A nanobody against a BrnT family toxin

The starting design is a nanobody that meets its target, a BrnT family toxin from Actinomycetes, with all three CDR loops and part of its framework. Structures and binding changes here are predictions, with nothing measured at the bench.

Target sequence: MGSPADAEFLEIDERNELHITKHGITAAELEQVFENYPVWAPNRRGRTATYLMVGRTFGGRPVIAAVFYDEMRRVVRPISVRECTQAEINKWL

Starting nanobody: QVQLQESGGGLVQAGGSLRLSCKASGILVSSYIMTWYRQAPGKERELVALIYTGGSTFTVDSVKGRFTISRDNVQNTVYLEMNNLKPEDTAVYYCNAMDESTFEAYWGQGTQVTVSS

Co-folded model of the target and the binder:
Amino acid sequence: MGSPADAEFLEIDERNELHITKHGITAAELEQVFENYPVWAPNRRGRTATYLMVGRTFGGRPVIAAVFYDEMRRVVRPISVRECTQAEINKWL
Amino acid sequence: QVQLQESGGGLVQAGGSLRLSCKASGILVSSYIMTWYRQAPGKERELVALIYTGGSTFTVDSVKGRFTISRDNVQNTVYLEMNNLKPEDTAVYYCNAMDESTFEAYWGQGTQVTVSS
């Protein structure tokens, strides 16, 4: 039914921020990716509430995130975030 | 050869308690982001609670204060302690293990929780 491309907000709070930034991506950078027309893909075959968000910061930094999408609130909640590998850049960006 | 086996589901009266277990083989639960999801009939799977490799946890607001995720690294098992159960908690509960770097994930087969009023 709903798609994370329809999300209104990226939810970053004290409960997930440390884990989001563990691999060197700041919360501000991830907000930029969310605003910069990212690619959305299911994280696994079949229907799941977990998606990949793949895109670039405004400075061009390629980022991939595993996220949970809360369709009722139209909110994307990041679970884990890192810079894309070269293969992921080639595949998605 | 990764296997996650959920157990501990069943039929329980509203207000009751259950403890779900997720026994892992082929991976160490301490090395993965371990998550409980649930799926009610006709709905998408939704996140319930997760525990990070370092041991910190997150629980969604609808079950906060009632459900607790925990981990026993010796038994290689993740638990979901569910208290004050409500009919809306009725669902199949799934254990998920995700590698925080590759995002590769494994799913269990699920265990049914039914909460009667």

Numbering runs sequentially along each chain, without an antibody scheme. In CDR3, F103 lies against the target's strand residues L52, I64, A65, A66 and S80, while E100 forms a salt bridge with the target's K22. The binder's I33 rests on target I79, CDR2 reaches target R15 and H19, and the framework covers target F68. Each variant is made from, and compared with, the best design so far, called the reference. Swaps always name binder residues.

F58Q, in CDR2, leaves predicted binding essentially unchanged. The phenylalanine lies against the target's R15 and R77. Glutamine hydrogen bonds to R77 and the R15 backbone and touches N16, so polar contacts apparently substitute for the ring's packing. The reference keeps F58.

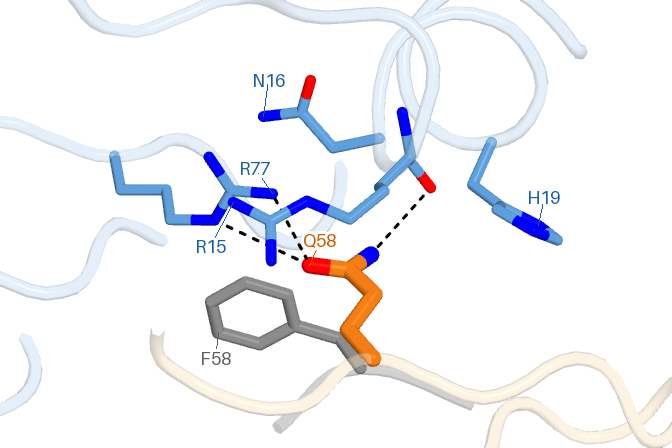
F58Q beside target R15, N16, H19 and R77, with the old side chain gray, the new one orange and the target blue. Each close-up shows one of several predicted models, with close polar atoms joined by dashes; the discussion ignores those that don't recur across predictions.

With A105D in CDR3, predicted affinity increases. Alanine makes no lasting contact, whereas aspartate forms a salt bridge and a backbone hydrogen bond with the target's R44. A carboxylate suits this basic loop, which probably explains the gain. This variant becomes the reference.

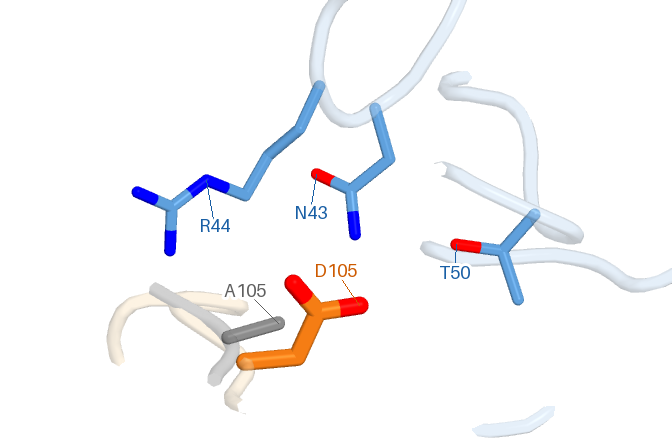
A105D with target N43, R44 and T50.

F103L, also in CDR3, sharply reduces predicted binding. Leucine still touches the target's L52, I64 and A66, but loses A65, S80 and a backbone hydrogen bond to N43. In this setting it seems to cover the patch less well than the ring, and F103 stays.

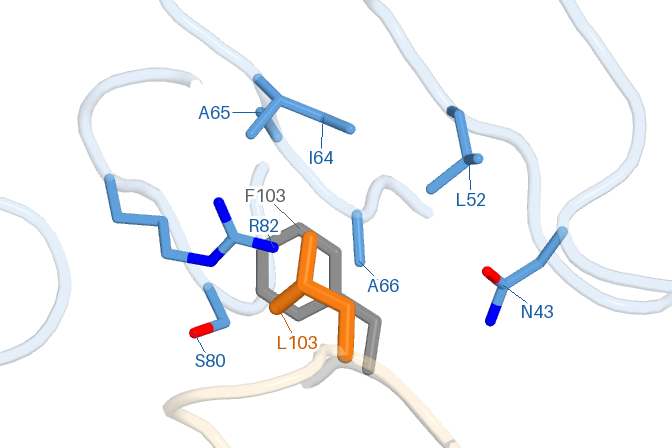
F103L against target N43, L52, I64, A65, A66, S80 and R82.

The CDR1 swap I33V ranks far worse. Both side chains rest on the target's I79, so the contacts do not explain the drop, though losing a methyl group may loosen the fit. I33 is retained.

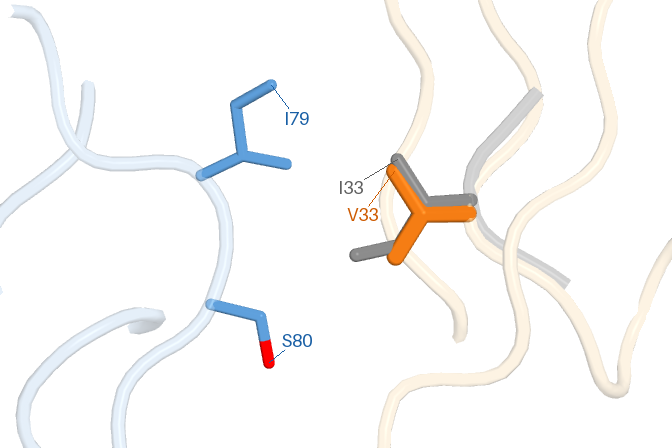
I33V next to target I79 and S80.

Combining E100L, T102Y, F103I and D105H in CDR3 gives much lower predicted affinity, and the nanobody can no longer be placed reliably. The swaps remove the acids paired with target K22 and R44 along with the ring at 103. Their effects cannot be separated, and none is kept.

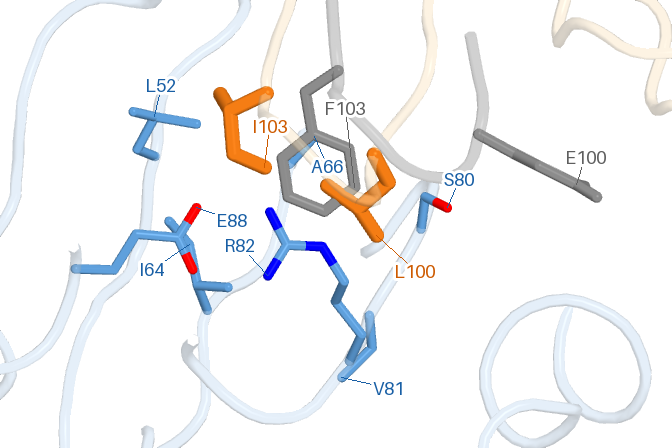
F103I and E100L with target L52, I64, A66, S80, V81, R82 and E88.

For F103P, predicted binding falls steeply, and no dependable bound structure emerges. Proline restricts the backbone, lacks an amide hydrogen and has little reach, so it plausibly upsets both the bond to target N43 and the packing on the strands. It is discarded.

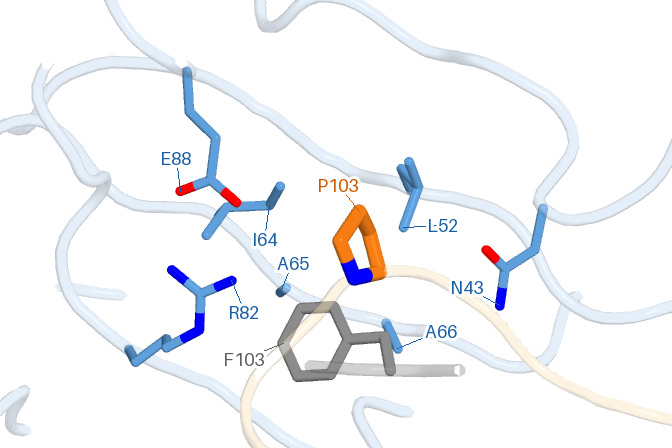
F103P near target N43, L52, I64, A65, A66 and R82.

D105W is inferior by the score. Tryptophan lies against the target's N43, T50 and A66 but gives up both the salt bridge and the backbone bond to R44. The added surface apparently does not repay those polar interactions, so aspartate stays.

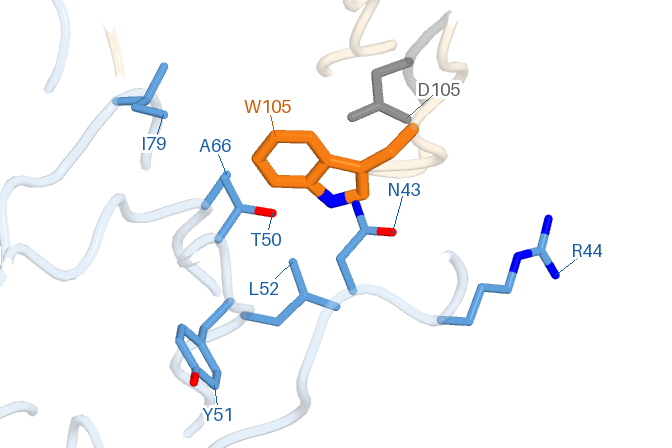
D105W among target N43, R44, T50, Y51, L52, A66 and I79.

Together, S30R in CDR1, S56D in CDR2, and F103L and E104L in CDR3 improve predicted binding. R30, like the serine before it, has no stable contact. D56 keeps the hydrogen bond to target H19 and adds packing there, while L104 grazes target N43 and R44. L103 now holds target A65, S80 and the backbone bond to N43, all of which it lost when introduced alone, so its fit seems to depend on its surroundings. No single swap can be credited, and all four enter the reference.

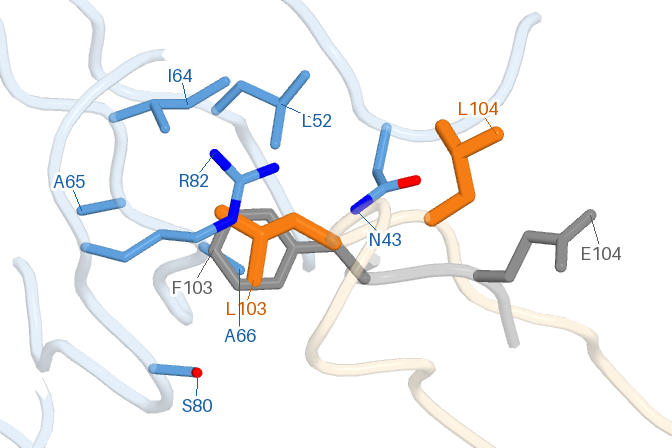
F103L and E104L with target N43, L52, I64, A65, A66, S80 and R82.

Predicted affinity after D56E is much lower. Glutamate still touches the target's H19 but no longer hydrogen bonds to it. Since serine and aspartate both make that bond, a short side chain may position its oxygen more easily. D56 remains.

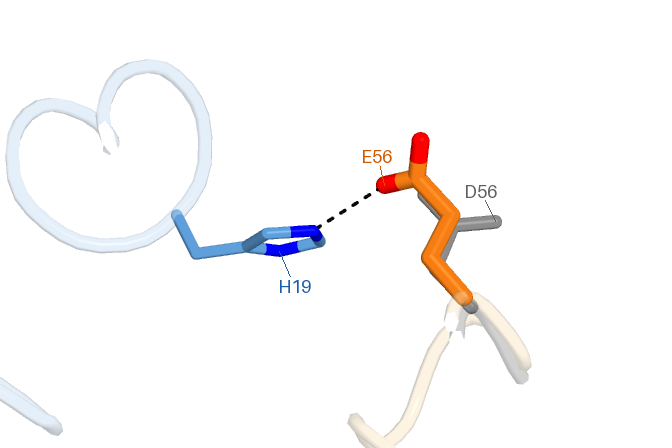
D56E beside target H19.

E100S ranks far below the reference. Serine leaves a backbone hydrogen bond to the target's S80, but it has neither the charge nor the length for the salt bridge with K22. That loss is the likely cause, and glutamate is kept.

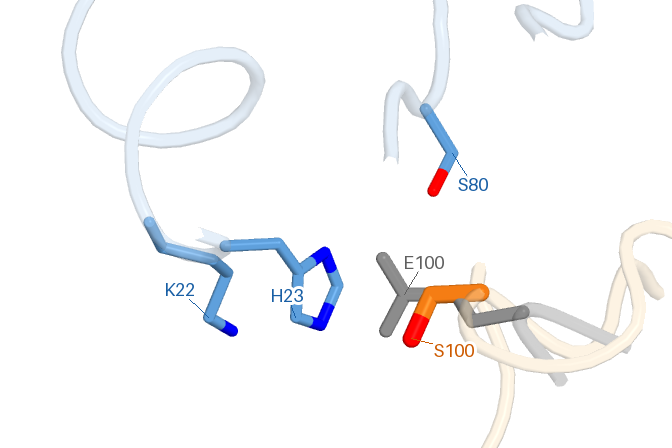
E100S with target K22, H23 and S80.

Y106F, at the end of CDR3, makes no appreciable difference to predicted binding. Tyrosine only brushes the target's R44, and phenylalanine settles against it more fully. The hydroxyl appears dispensable, but the reference keeps Y106.

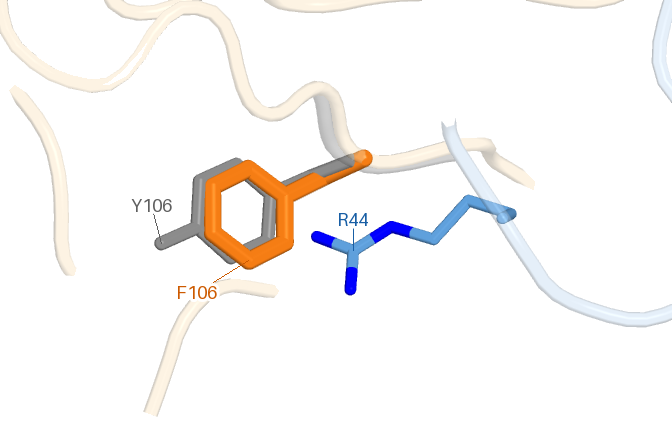
Y106F next to target R44.

With L104Q, predicted affinity decreases greatly. Leucine only skims the target's N43 and R44, and glutamine makes no lasting contact, which hardly accounts for so large a change. The binder's E100 and L103 also lose contacts with target S80, suggesting that leucine helps shape the loop. L104 stays.

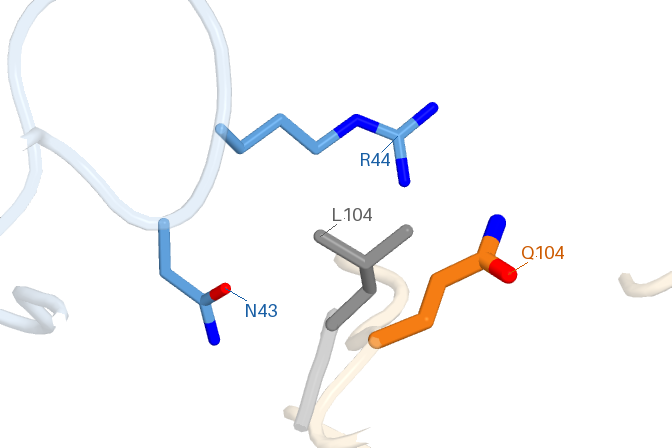
L104Q near target N43 and R44.

The set D56E, S101M, L103K and Y106G is far inferior by the score. The nanobody shifts: M101 takes over the target's I64, A65, A66 and S80, while K103 moves beside target R44. E56 does bond to target H19 here, and G106 has no stable contact. Lysine is a poor match for a greasy patch, but the blame cannot be apportioned, and the set is dropped.

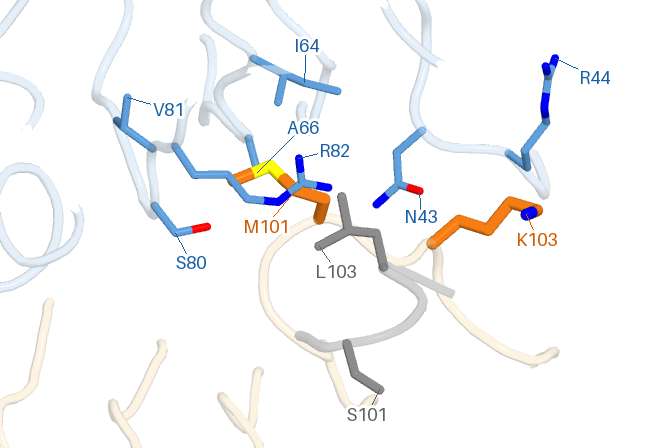
L103K and S101M, with the old binder laid onto the new pose, near target N43, R44, I64, A66, S80, V81 and R82.

D99S, in CDR3, gives higher predicted affinity. Neither residue has a steady contact with the target, and the binder's E100 even loses a hydrogen bond to target S80, so the contacts offer no explanation. An effect on loop shape or charge is possible. This variant is the new reference.

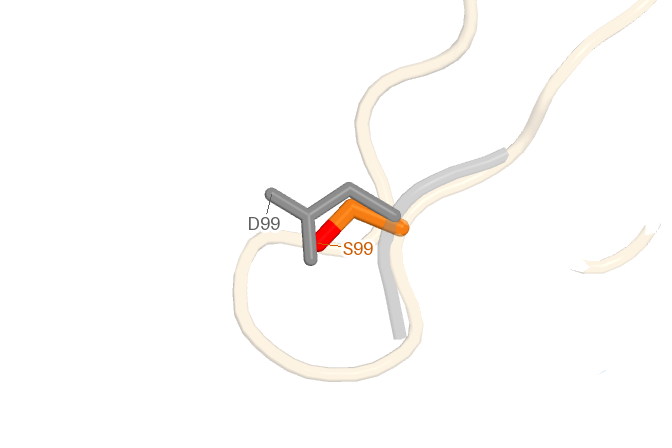
D99S, with no target residue close enough to be drawn.

When T53L in CDR2 joins S101N, T102F and L104I in CDR3, predicted binding is greatly reduced. L53 and I104 lose their predecessors' light contacts, while N101 keeps the backbone bond to target R82. F102 occupies the strand patch that L103 covers in the reference, and the nanobody shifts, pulling its Y37 off target A49 and F68. Filling the patch from another position may cost contacts elsewhere, though no swap is isolated. None is carried forward.

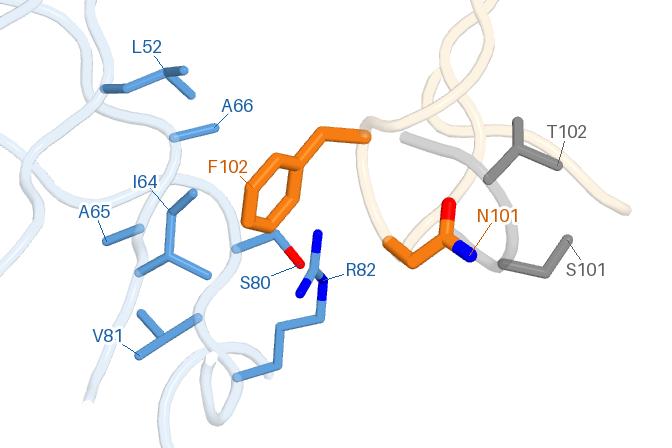
T102F and S101N, with the old binder laid onto the new pose, against target L52, I64, A65, A66, S80, V81 and R82.

D105H on its own ranks far worse. In this reference, aspartate makes backbone hydrogen bonds with the target's N43 and R44 and another bond to T50. Histidine bonds to N43 but merely touches T50 and loses R44. As with tryptophan, a ring seems unable to reproduce the small acid's polar network, so D105 stays.

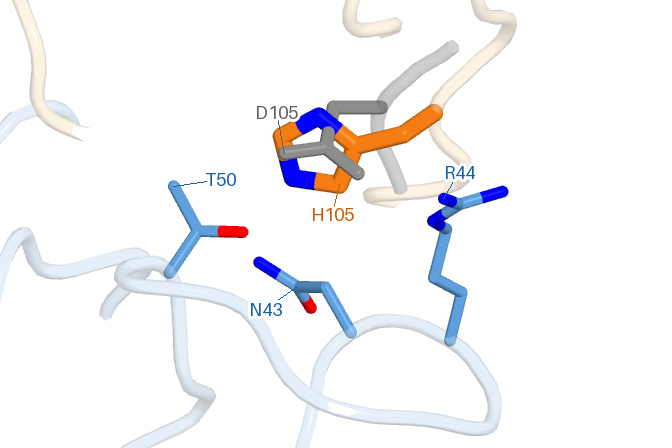
D105H with target N43, R44 and T50.

L103V lowers predicted affinity. Valine preserves the backbone bond to target N43 and touches L52 and I64, but loses A65, A66, S80 and R82. It is probably too short to span the patch, and leucine is retained.

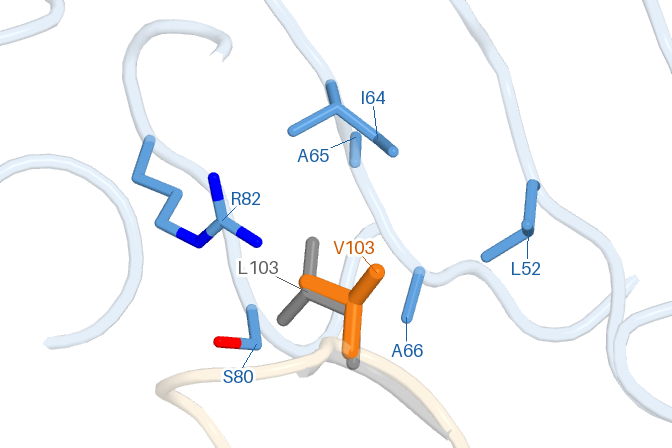
L103V against target L52, I64, A65, A66, S80 and R82.

After T59I in CDR2, predicted binding is about the same. Both residues make a backbone hydrogen bond with the target's R15, which may be why the side chain matters little. The reference keeps T59.

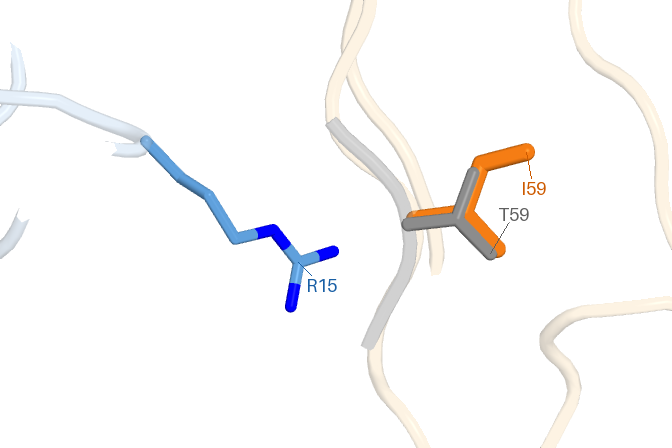
T59I beside target R15.

Predicted affinity decreases with E100D. Aspartate keeps the salt bridge to the target's K22 and adds a hydrogen bond to S80, while the binder's L103 loses touch with target R82. Charge alone seems insufficient, and the shorter side chain may pull the loop out of position. E100 stays.

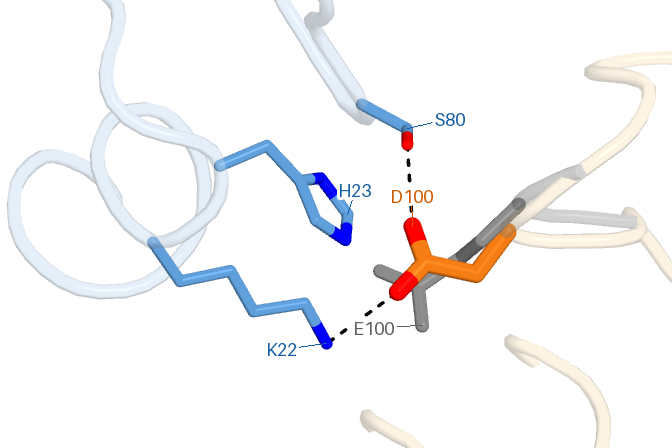
E100D with target K22, H23 and S80.

The best design overall carries S30R, S56D, D99S, F103L, E104L and A105D. It ranks far better than the start, and its interface is predicted with confidence.

Final nanobody: QVQLQESGGGLVQAGGSLRLSCKASGILVRSYIMTWYRQAPGKERELVALIYTGGDTFTVDSVKGRFTISRDNVQNTVYLEMNNLKPEDTAVYYCNAMSESTLLDYWGQGTQVTVSS

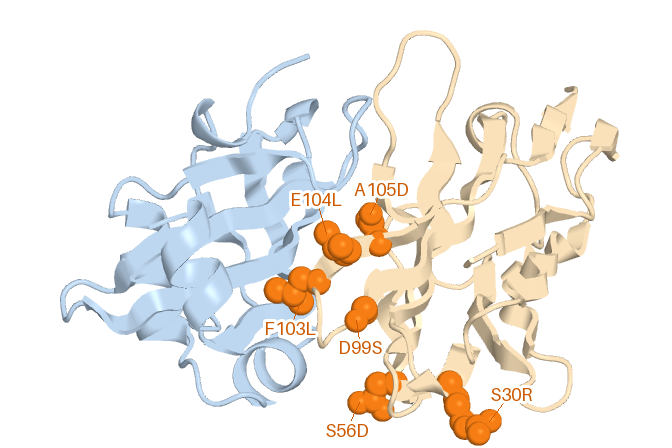
The whole final complex, with the target pale blue, the binder pale orange and the side chains that differ from the start as orange spheres.

The predictions favor a binder whose CDR3 covers the target's strand patch around I64, A65 and A66 with a sizeable hydrophobic residue at 103. Phenylalanine serves there, as does leucine in the company of S30R, S56D and E104L. On either side, the preference is for acids of particular lengths: glutamate at binder position 100 for target K22, and aspartate at 105 for target N43, R44 and T50. Leucine at 104 and serine at 99 are favored despite little or no direct contact.

Outside CDR3, the predictions favor isoleucine at binder position 33 against target I79 and a short hydrogen-bonding residue at 56 for target H19, with the framework's Y37 and L47 resting on target F68. Binder positions 58, 59 and 106 tolerate the one swap tried at each. The changes to avoid are proline or valine at 103, rings at 105, shorter side chains at 33 or 100, glutamate at 56, glutamine at 104, and combinations that push 103 off its patch.